# Fitting an antibody to a helix and its neighboring strand

The surface in question is a helix rich in charged side chains, together with an adjacent strand, on glutamine synthetase and cystathionine beta-lyase binding protein. The binder covering it is an antibody Fv, numbered sequentially along each chain.

Target: MPTFIVLSTLTDDGAETLVKNPERIKEVNQELERDFGVRVVAQYAVLGPYDFVNVVEAEDAATVARAMLHLASRGSVKTMTLEAIPVADLIARLK

Starting design: VH: QVQLVQSGAEVKKPGASVKVSCKGSGYTFTKAYNHWVRQAPGQRLEWIGEISPRRGRTKYNQKFKGRVTLTVDISASTAYMELSSLRSEDTAVYYCARDMLSGERGIDIWGQGTLVTVSS VL: DVVMTQSPLSLPVTPGEPASISCRSSQSLYNQIYGNALNWYLQKPGQSPQLLIYGASNRASGVPDRFSGSGSGTDFTLKISRVEAEDVGVYYCMQHGQSTLTFGQGTKVEIK

Computed backbone of the complex, before any changes:
């Protein structure tokens, strides 16, 4: 399965919700996988211009895009998605 | 206080359909997935499928795809399983089960079971 | 599909003695986010299954501390430190680490 990196920033509403209910992170992860086919394989809270870094697997970019639009439509988060290529694969293509 | 209460036992002829209901109480229905699992006499538990009440998305065990339909009525906090083209080997106890989004994952609460008997 | 294999399939026990049940999966059930997607259930005679252990090692609410789960990846164990008469029934492991759920064959625990 292809890998994507999703950088997310909480909105004010998203931050308020998360402080009141931290377990919502787990709910969203389960929903992404079970309802949208986007499996979160690694997740970090980070400091700086983003709040979370998520490593996800999905069938294709359209699958990730659909999931991110639904998530964003709740007004809790804004996302930036990067398609990730394993470095070994890039090296092989350059030879 | 969390309960899943299923509809009563059914006797069906081969070729018929059956629809089993499962009413959830004591929790927020839309925060859980509903699973269906069956157990034929002397056999292991066999997963049939799941339904997400929030989006209506279903996943089915390939063995049952084409014969099973899972639905929900959110206003009644009730899940349904309909199995068509019944055969004698479909004789089993059918369980509904809850899988909370916010829990540690997997099925945590089971209904009491509904015996479906398929006989001539 | 993930195949779940339990051993033994039948386990006669003497009350007060320990019991151990093995469960093996055909694929790793470990995930950084969720841990091990492995549950144990007890189905007492005439009853629906009840959750004993989730995440390979966490006791469900109300489950006595004589039950413990261990293991990671593909090999898992349920232990009962001192079997009581009320512990008879069929024990199932279940995986939910993929989009489908699969159960082990079951281990029938009965008083000898």
């Amino acid at each position: 399965m292809p890998t994507f990196i999703v950088l997310s920033t909480l909105t004010d509403d998203g931050a308020e919700t998360l402080v009141k209910n931290p377990e919502r992170i787990k709910e969203v992860n389960q929903e992404l996988e079970r309802d949208f086919g986007v499996r979160v394989v690694a997740q970090y809270a980070v400091l700086g211009p983003y709040d979370f870094v998520n490593v996800v697997e999905a069938e294709d970019a359209a699958t990730v895009a659909r999931a991110m639009l639904h998530l964003a439509s709740r007004g809790s988060v804004k996302t930036m998605t990067l398609e990730a290529i394993p470095v070994a694969d890039l090296i092989a293509r350059l030879k | 206080q969390v309960q899943l209460v299923q509809s009563g036992a059914e006797v069906k002829k081969p070729g018929a359909s059956v629809k089993v209901s499962c009413k959830g109480s004591g929790y927020t229905f839309t925060k859980a997935y509903n699973h269906w699992v069956r157990q034929a006499p002397g056999q292991r538990l066999e997963w049939i499928g799941e339904i997400s009440p929030r989006r209506g998305r279903t996943k089915y065990n390939q063995k049952f795809k084409g014969r099973v339909t899972l639905t929900v009525d959110i206003s009644a906090s009730t899940a349904y399983m309909e199995l068509s083209s019944l055969r004698s080997e479909d004789t089993a106890v059918y369980y509904c089960a809850r899988d909370m989004l916010s829990g540690e994952r997997g099925i945590d609460i089971w209904g009491q079971g509904t015996l479906v008997t398929v006989s001539s | 599909d993930v195949v779940m294999t339990q051993s033994p399939l039948s386990l006669p026990v003497t009350p007060g003695e320990p019991a151990s049940i093995s469960c093996r999966s055909s694929q790793s059930l470990y995930n950084q986010i969720y841990g091990n997607a492995l549950n144990w259930y007890l189905q007492k005679p005439g009853q629906s299954p009840q959750l004993l252990i989730y995440g390979a090692s966490n006791r469900a609410s109300g489950v006595p501390d004589r039950f413990s789960g261990s293991g990671s990846g593909t090999d898992f164990t349920l232990k009962i430190s001192r079997v009581e008469a009320e512990d008879v029934g069929v024990y199932y492991c279940m995986q939910h680490g993929q989009s489908t759920l699969t159960f082990g064959q079951g281990t029938k625990v009965e008083i000898k």

All structures and outcomes here come from computation, not from experiment. Each variant is compared with the parent sequence, the best design up to that point.

## 1. Heavy-chain D99S/R105L

Problem. In CDR-H3, D99 forms a salt bridge with target R34, and R105 grazes target Q30. Would D99S/R105L change predicted binding?

Solution. Yes, it is predicted to weaken, so the parent sequence stays. No reliable complex emerges. Losing the acid facing target R34 is a plausible cause, though either mutation could contribute.

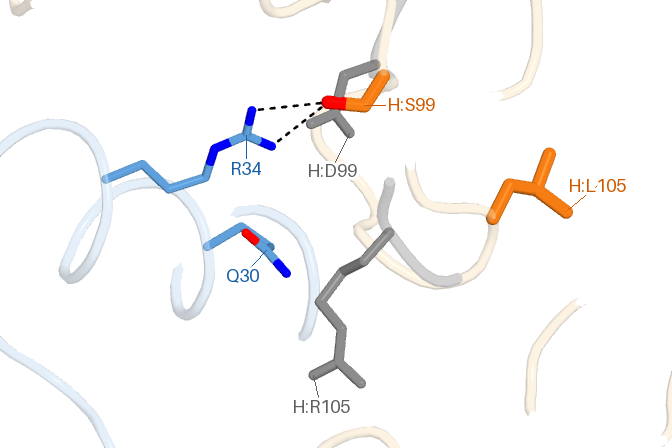
Heavy-chain D99S/R105L beside target Q30 and R34, with old side chains gray, new ones orange and target residues blue. The close-ups each come from a single predicted structure, whose polar contacts are dashed; the text counts only contacts that most of the models share.

## 2. Heavy-chain E50W

Problem. E50, in CDR-H2, also forms a salt bridge with target R34. Would E50W make a stronger or a weaker candidate?

Solution. Stronger, the prediction suggests, and E50W is carried forward. The tryptophan makes no consistent contact itself. Heavy-chain S52 and R55 gain hydrogen bonds to the target backbone, while heavy-chain Y33 and S52 lose theirs to target D35. The benefit may come indirectly, from how the loop settles.

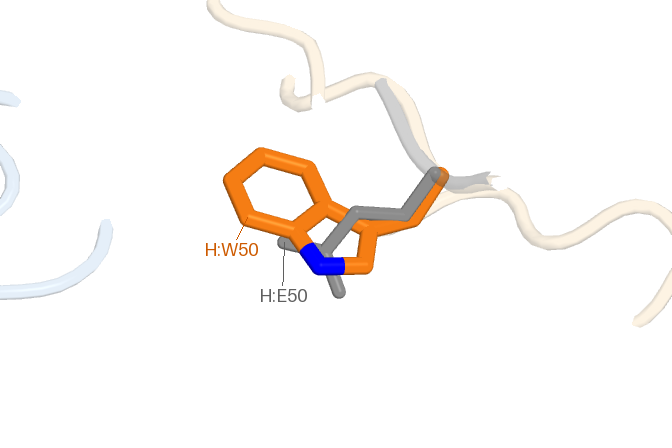
Heavy-chain E50W, with the old binder laid onto the new pose.

## 3. Heavy-chain E104D and light-chain T100P

Problem. E104, in CDR-H3, forms a salt bridge with target K26, while T100, in CDR-L3, has no lasting contact. Say what E104D/T100P does to the modelled interaction.

Solution. It is predicted to loosen greatly, and both mutations are dropped. The binder cannot be placed reliably, so contacts cannot tell us whether the shorter acid or the rigid proline is responsible.

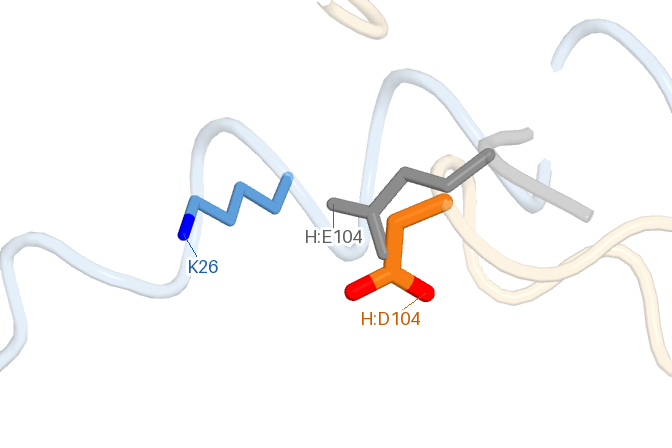
Heavy-chain E104D beside target K26.

## 4. Heavy-chain R57L/E104Q

Problem. R57, in CDR-H2, hydrogen-bonds to the backbone of target E33 and R34 and rests against target F36. E104 pairs with target K26. Would R57L/E104Q bind any differently?

Solution. No, predicted binding is essentially unchanged, and the parent sequence stays. The leucine lies against target D35 and F36, and the glutamine finds no regular partner. New hydrogen bonds from light-chain Y34 to target E33 and from the light-chain H96 backbone to target R39 may offset the losses.

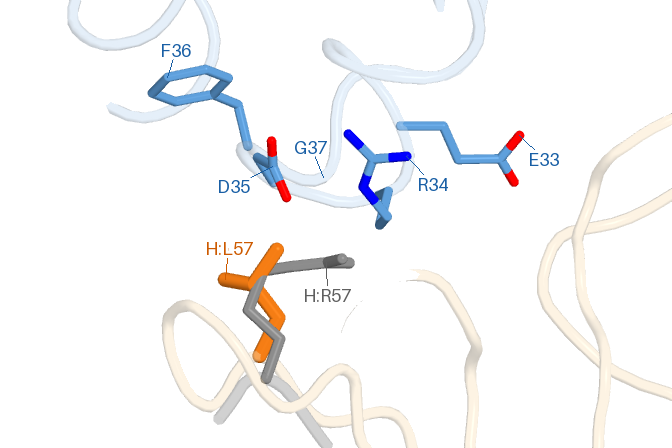
Heavy-chain R57L beside target E33, R34, D35, F36 and G37.

## 5. Heavy-chain R55Y/M100P

Problem. R55, in CDR-H2, lies against target D35 and F36, hydrogen-bonds to the former's backbone and sits near target R66. M100, in CDR-H3, has no stable contact. Is R55Y/M100P a stronger or a weaker candidate?

Solution. Stronger, by prediction, and both mutations are kept. The binder shifts. The tyrosine still covers target D35 and F36 and hydrogen-bonds to target R74, while the proline's backbone bonds to target Q30. Reduced charge repulsion and a stiffer loop could each help.

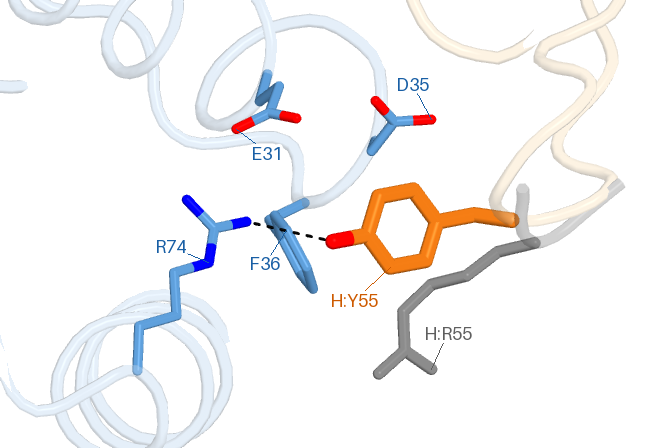
Heavy-chain R55Y beside target E31, D35, F36 and R74, with the old binder laid onto the new pose.

## 6. Heavy-chain N34M/D99E/E104D

Problem. D99 pairs with target R34. Neither N34, in CDR-H1, nor E104 now holds a target contact. Say what N34M/D99E/E104D does to the interaction.

Solution. It tightens the predicted interaction, and all three join the parent sequence. Heavy-chain E99 keeps the salt bridge and adds a hydrogen bond to target Q30, plausibly through its longer reach. Heavy-chain D104 pairs with target K26, although near the like-charged target E23, and the methionine makes no consistent contact. No single mutation can take the credit.

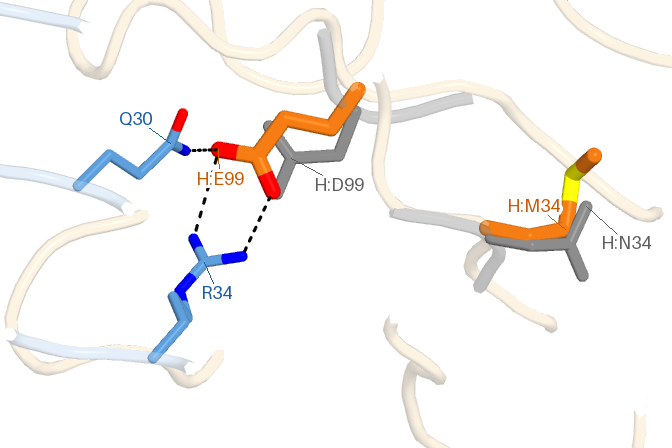
Heavy-chain N34M/D99E with target Q30 and R34.

## 7. Heavy-chain R57L and light-chain Q32R

Problem. R57 now rests on target D35 and bonds to its backbone. Q32, in CDR-L1, touches target A42 and hydrogen-bonds to target Y44 and the Q43 backbone. Would R57L/Q32R alter binding?

Solution. Yes, it is predicted to be far weaker, and the variant is discarded. No dependable pose is found. Because R57L is tolerated in variant 4, albeit in another background, suspicion falls on Q32R, whose long, charged side chain may fit the target strand poorly.

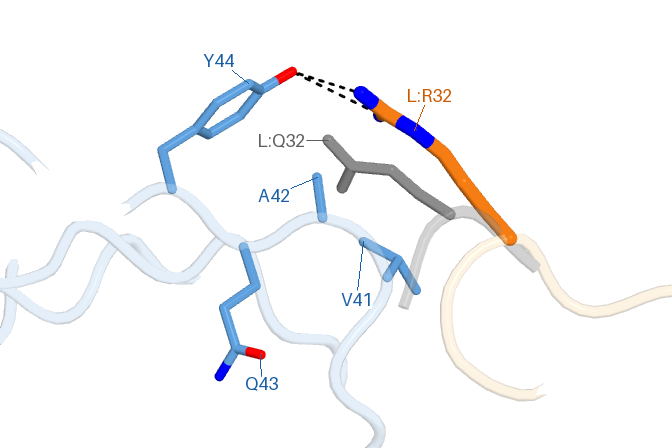
Light-chain Q32R beside target V41, A42, Q43 and Y44.

## 8. Heavy-chain G106P and light-chain A37V

Problem. Neither G106, in CDR-H3, nor A37, in CDR-L1, consistently touches the target. Would G106P/A37V make a stronger or a weaker candidate?

Solution. Stronger, it seems from the model, and both are carried forward. Neither new residue engages the target. Heavy-chain R57 regains hydrogen bonds to the backbone of target E33 and R34, and the heavy-chain P100 backbone bonds to target Q30, while heavy-chain Y55 loses its bond to target R74. The mutations may act by steadying the loops.

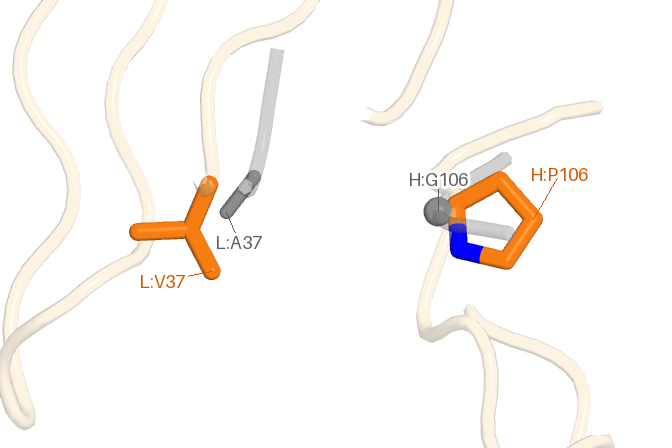
Heavy-chain G106P and light-chain A37V.

## 9. Heavy-chain E99K

Problem. E99 hydrogen-bonds to target Q30 and forms a salt bridge with target R34. Say what E99K does to the interaction.

Solution. It loosens the predicted interaction sharply, so the glutamate stays. The lysine only brushes those two residues, and heavy-chain R105 loses its salt bridge with target E33. The likely cause is that a positive charge now faces target R34.

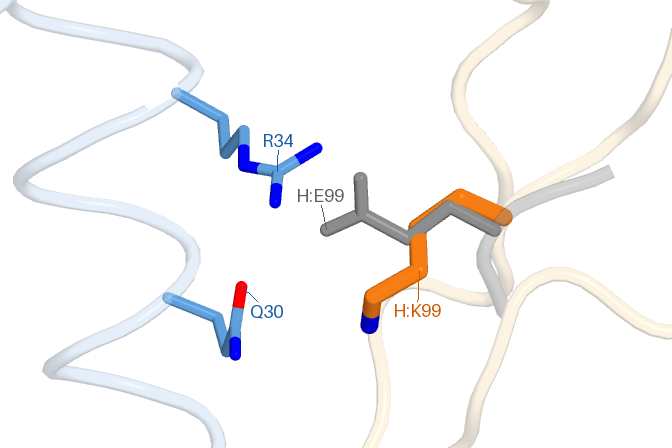
Heavy-chain E99K beside target Q30 and R34.

## 10. Heavy-chain H35R

Problem. H35, in CDR-H1, makes glancing contact with target R34. Would H35R bind any differently from the parent sequence?

Solution. Yes, more weakly in the prediction, and it is not kept. The new arginine sits close to target R34, and heavy-chain R105 loses its hold on target Q30 and E33. Repulsion probably unsettles this cluster of charges.

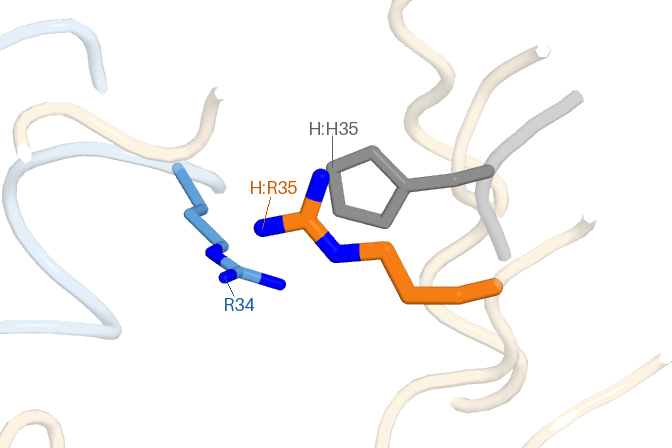
Heavy-chain H35R beside target R34.

## 11. Heavy-chain S102Y/R105H and light-chain G97Q

Problem. The S102 backbone hydrogen-bonds to target Q30. R105 lies against that same residue and pairs with target E33, close to target R34. G97, in CDR-L3, skims target R39. Is S102Y/R105H/G97Q a stronger or a weaker candidate?

Solution. Much weaker, as computed, so the parent sequence stands. The tyrosine just reaches target E27 and Q30, and the other new residues make no lasting contact. Light-chain S99 gains a hydrogen bond to target E33, apparently too little to replace what CDR-H3 loses, but the three effects cannot be separated.

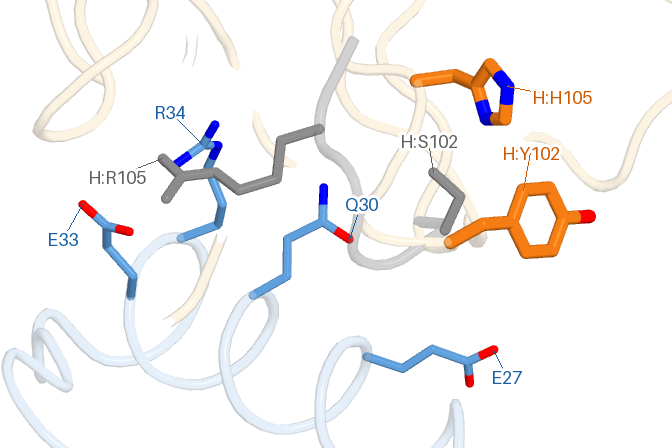
Heavy-chain S102Y/R105H beside target E27, Q30, E33 and R34.

## 12. Heavy-chain R54H/R57A/L101Y

Problem. In CDR-H2, R54 forms a salt bridge with target E31, and R57 bonds to the backbone of target E33 and R34. In CDR-H3, L101 covers target E27, Q30 and E31. Say what R54H/R57A/L101Y does to the interaction.

Solution. It greatly loosens the modelled interaction, and none is retained. The histidine and alanine keep little or no contact. The new tyrosine and heavy-chain Y55 both hydrogen-bond to target E31, but losing the two arginines may outweigh those gains.

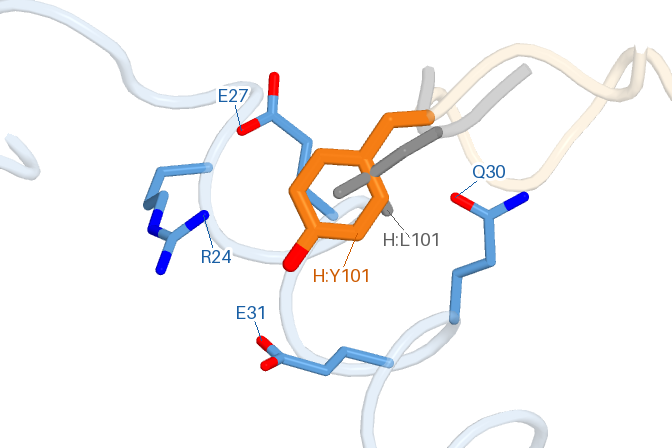
Heavy-chain L101Y beside target R24, E27, Q30 and E31.

## 13. Heavy-chain E99R/G103Q

Problem. E99 engages target Q30 and R34, and the backbone of G103, also in CDR-H3, hydrogen-bonds to target Q30. Would E99R/G103Q change binding?

Solution. Yes, it is expected to be far weaker, and the variant is set aside. No trustworthy complex is obtained. The charge reversal echoes variant 9, though replacing a flexible glycine could also distort the loop.

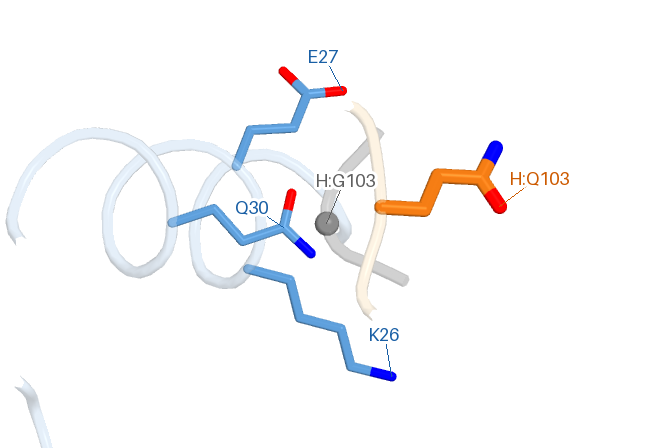
Heavy-chain G103Q beside target K26, E27 and Q30.

## 14. Light-chain S99Y

Problem. S99, in CDR-L3, has no regular partner on the target. Would S99Y make a stronger or a weaker candidate?

Solution. Neither; it is predicted to be equivalent, and the serine stays. The tyrosine grazes target M1, E33 and R39, presumably too lightly to matter.

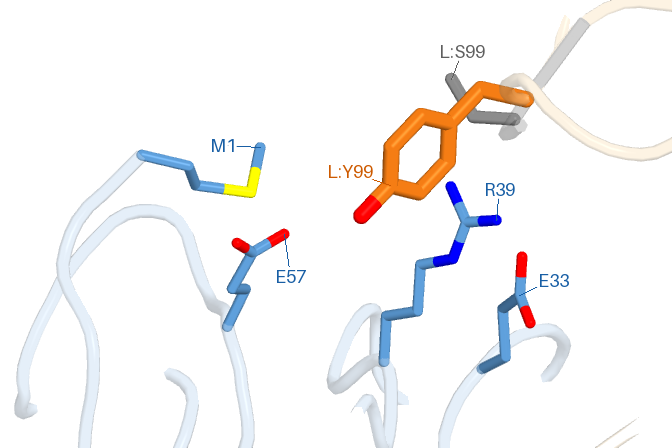
Light-chain S99Y beside target M1, E33, R39 and E57.

## 15. Heavy-chain L101V

Problem. L101 lies across target E27, Q30 and E31. Say what L101V does to the interaction.

Solution. Nothing notable; the predicted interaction holds, and the leucine stays. Valine still rests against target E27 and E31, suggesting that a smaller aliphatic side chain suffices.

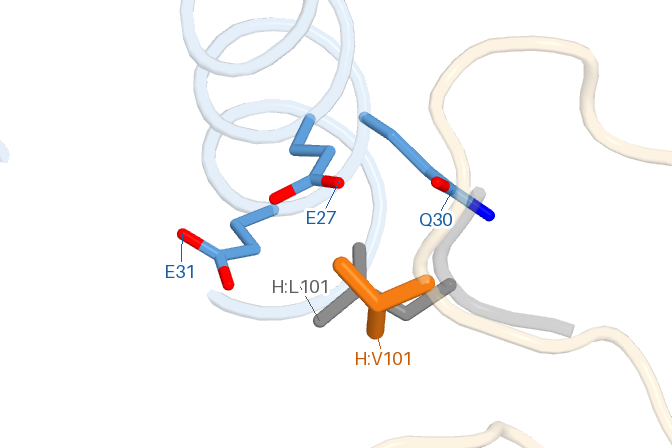
Heavy-chain L101V beside target E27, Q30 and E31.

## What this target wants from a binder

The best design carries heavy-chain N34M/E50W/R55Y/D99E/M100P/E104D/G106P and light-chain A37V, and its predicted binding is far better than the starting design's.

Final design: VH: QVQLVQSGAEVKKPGASVKVSCKGSGYTFTKAYMHWVRQAPGQRLEWIGWISPRYGRTKYNQKFKGRVTLTVDISASTAYMELSSLRSEDTAVYYCAREPLSGDRPIDIWGQGTLVTVSS VL: DVVMTQSPLSLPVTPGEPASISCRSSQSLYNQIYGNVLNWYLQKPGQSPQLLIYGASNRASGVPDRFSGSGSGTDFTLKISRVEAEDVGVYYCMQHGQSTLTFGQGTKVEIK

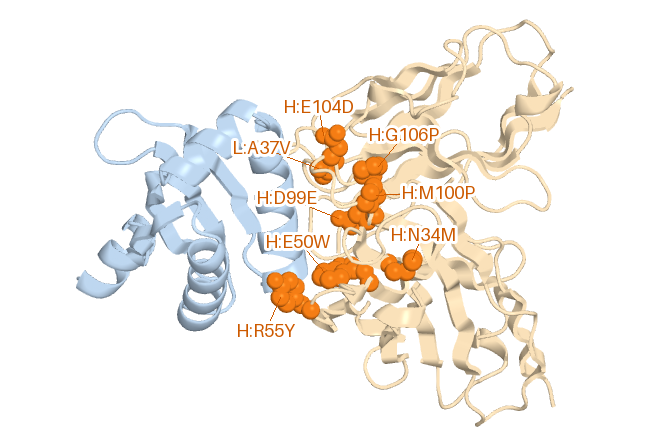
The final complex, with the target pale blue, the binder pale orange and side chains that differ from the start as orange spheres.

The predictions favor an interface centered on target Q30 and R34. An acid at heavy-chain 99 pairs with the arginine, and glutamate there also reaches the glutamine. The backbones of heavy-chain P100, S102 and G103 bond to target Q30, so loop shape probably matters too. Leucine or valine serves at heavy-chain 101.

Around this center, they favor aromatic heavy-chain Y33, W50 and Y55 against target R34, D35 and F36. Heavy-chain R54 and R105 pair with target E31 and E33, although neither is tested alone. On the target strand, light-chain Q32 supplies a neutral hydrogen-bonding side chain and light-chain I33 a hydrophobic one.

The predictions disfavor positive charge at heavy-chain 35 or 99, next to target R34. Less certainly, they disfavor arginine at light-chain 32 and removal of the arginines that meet the helix's acids.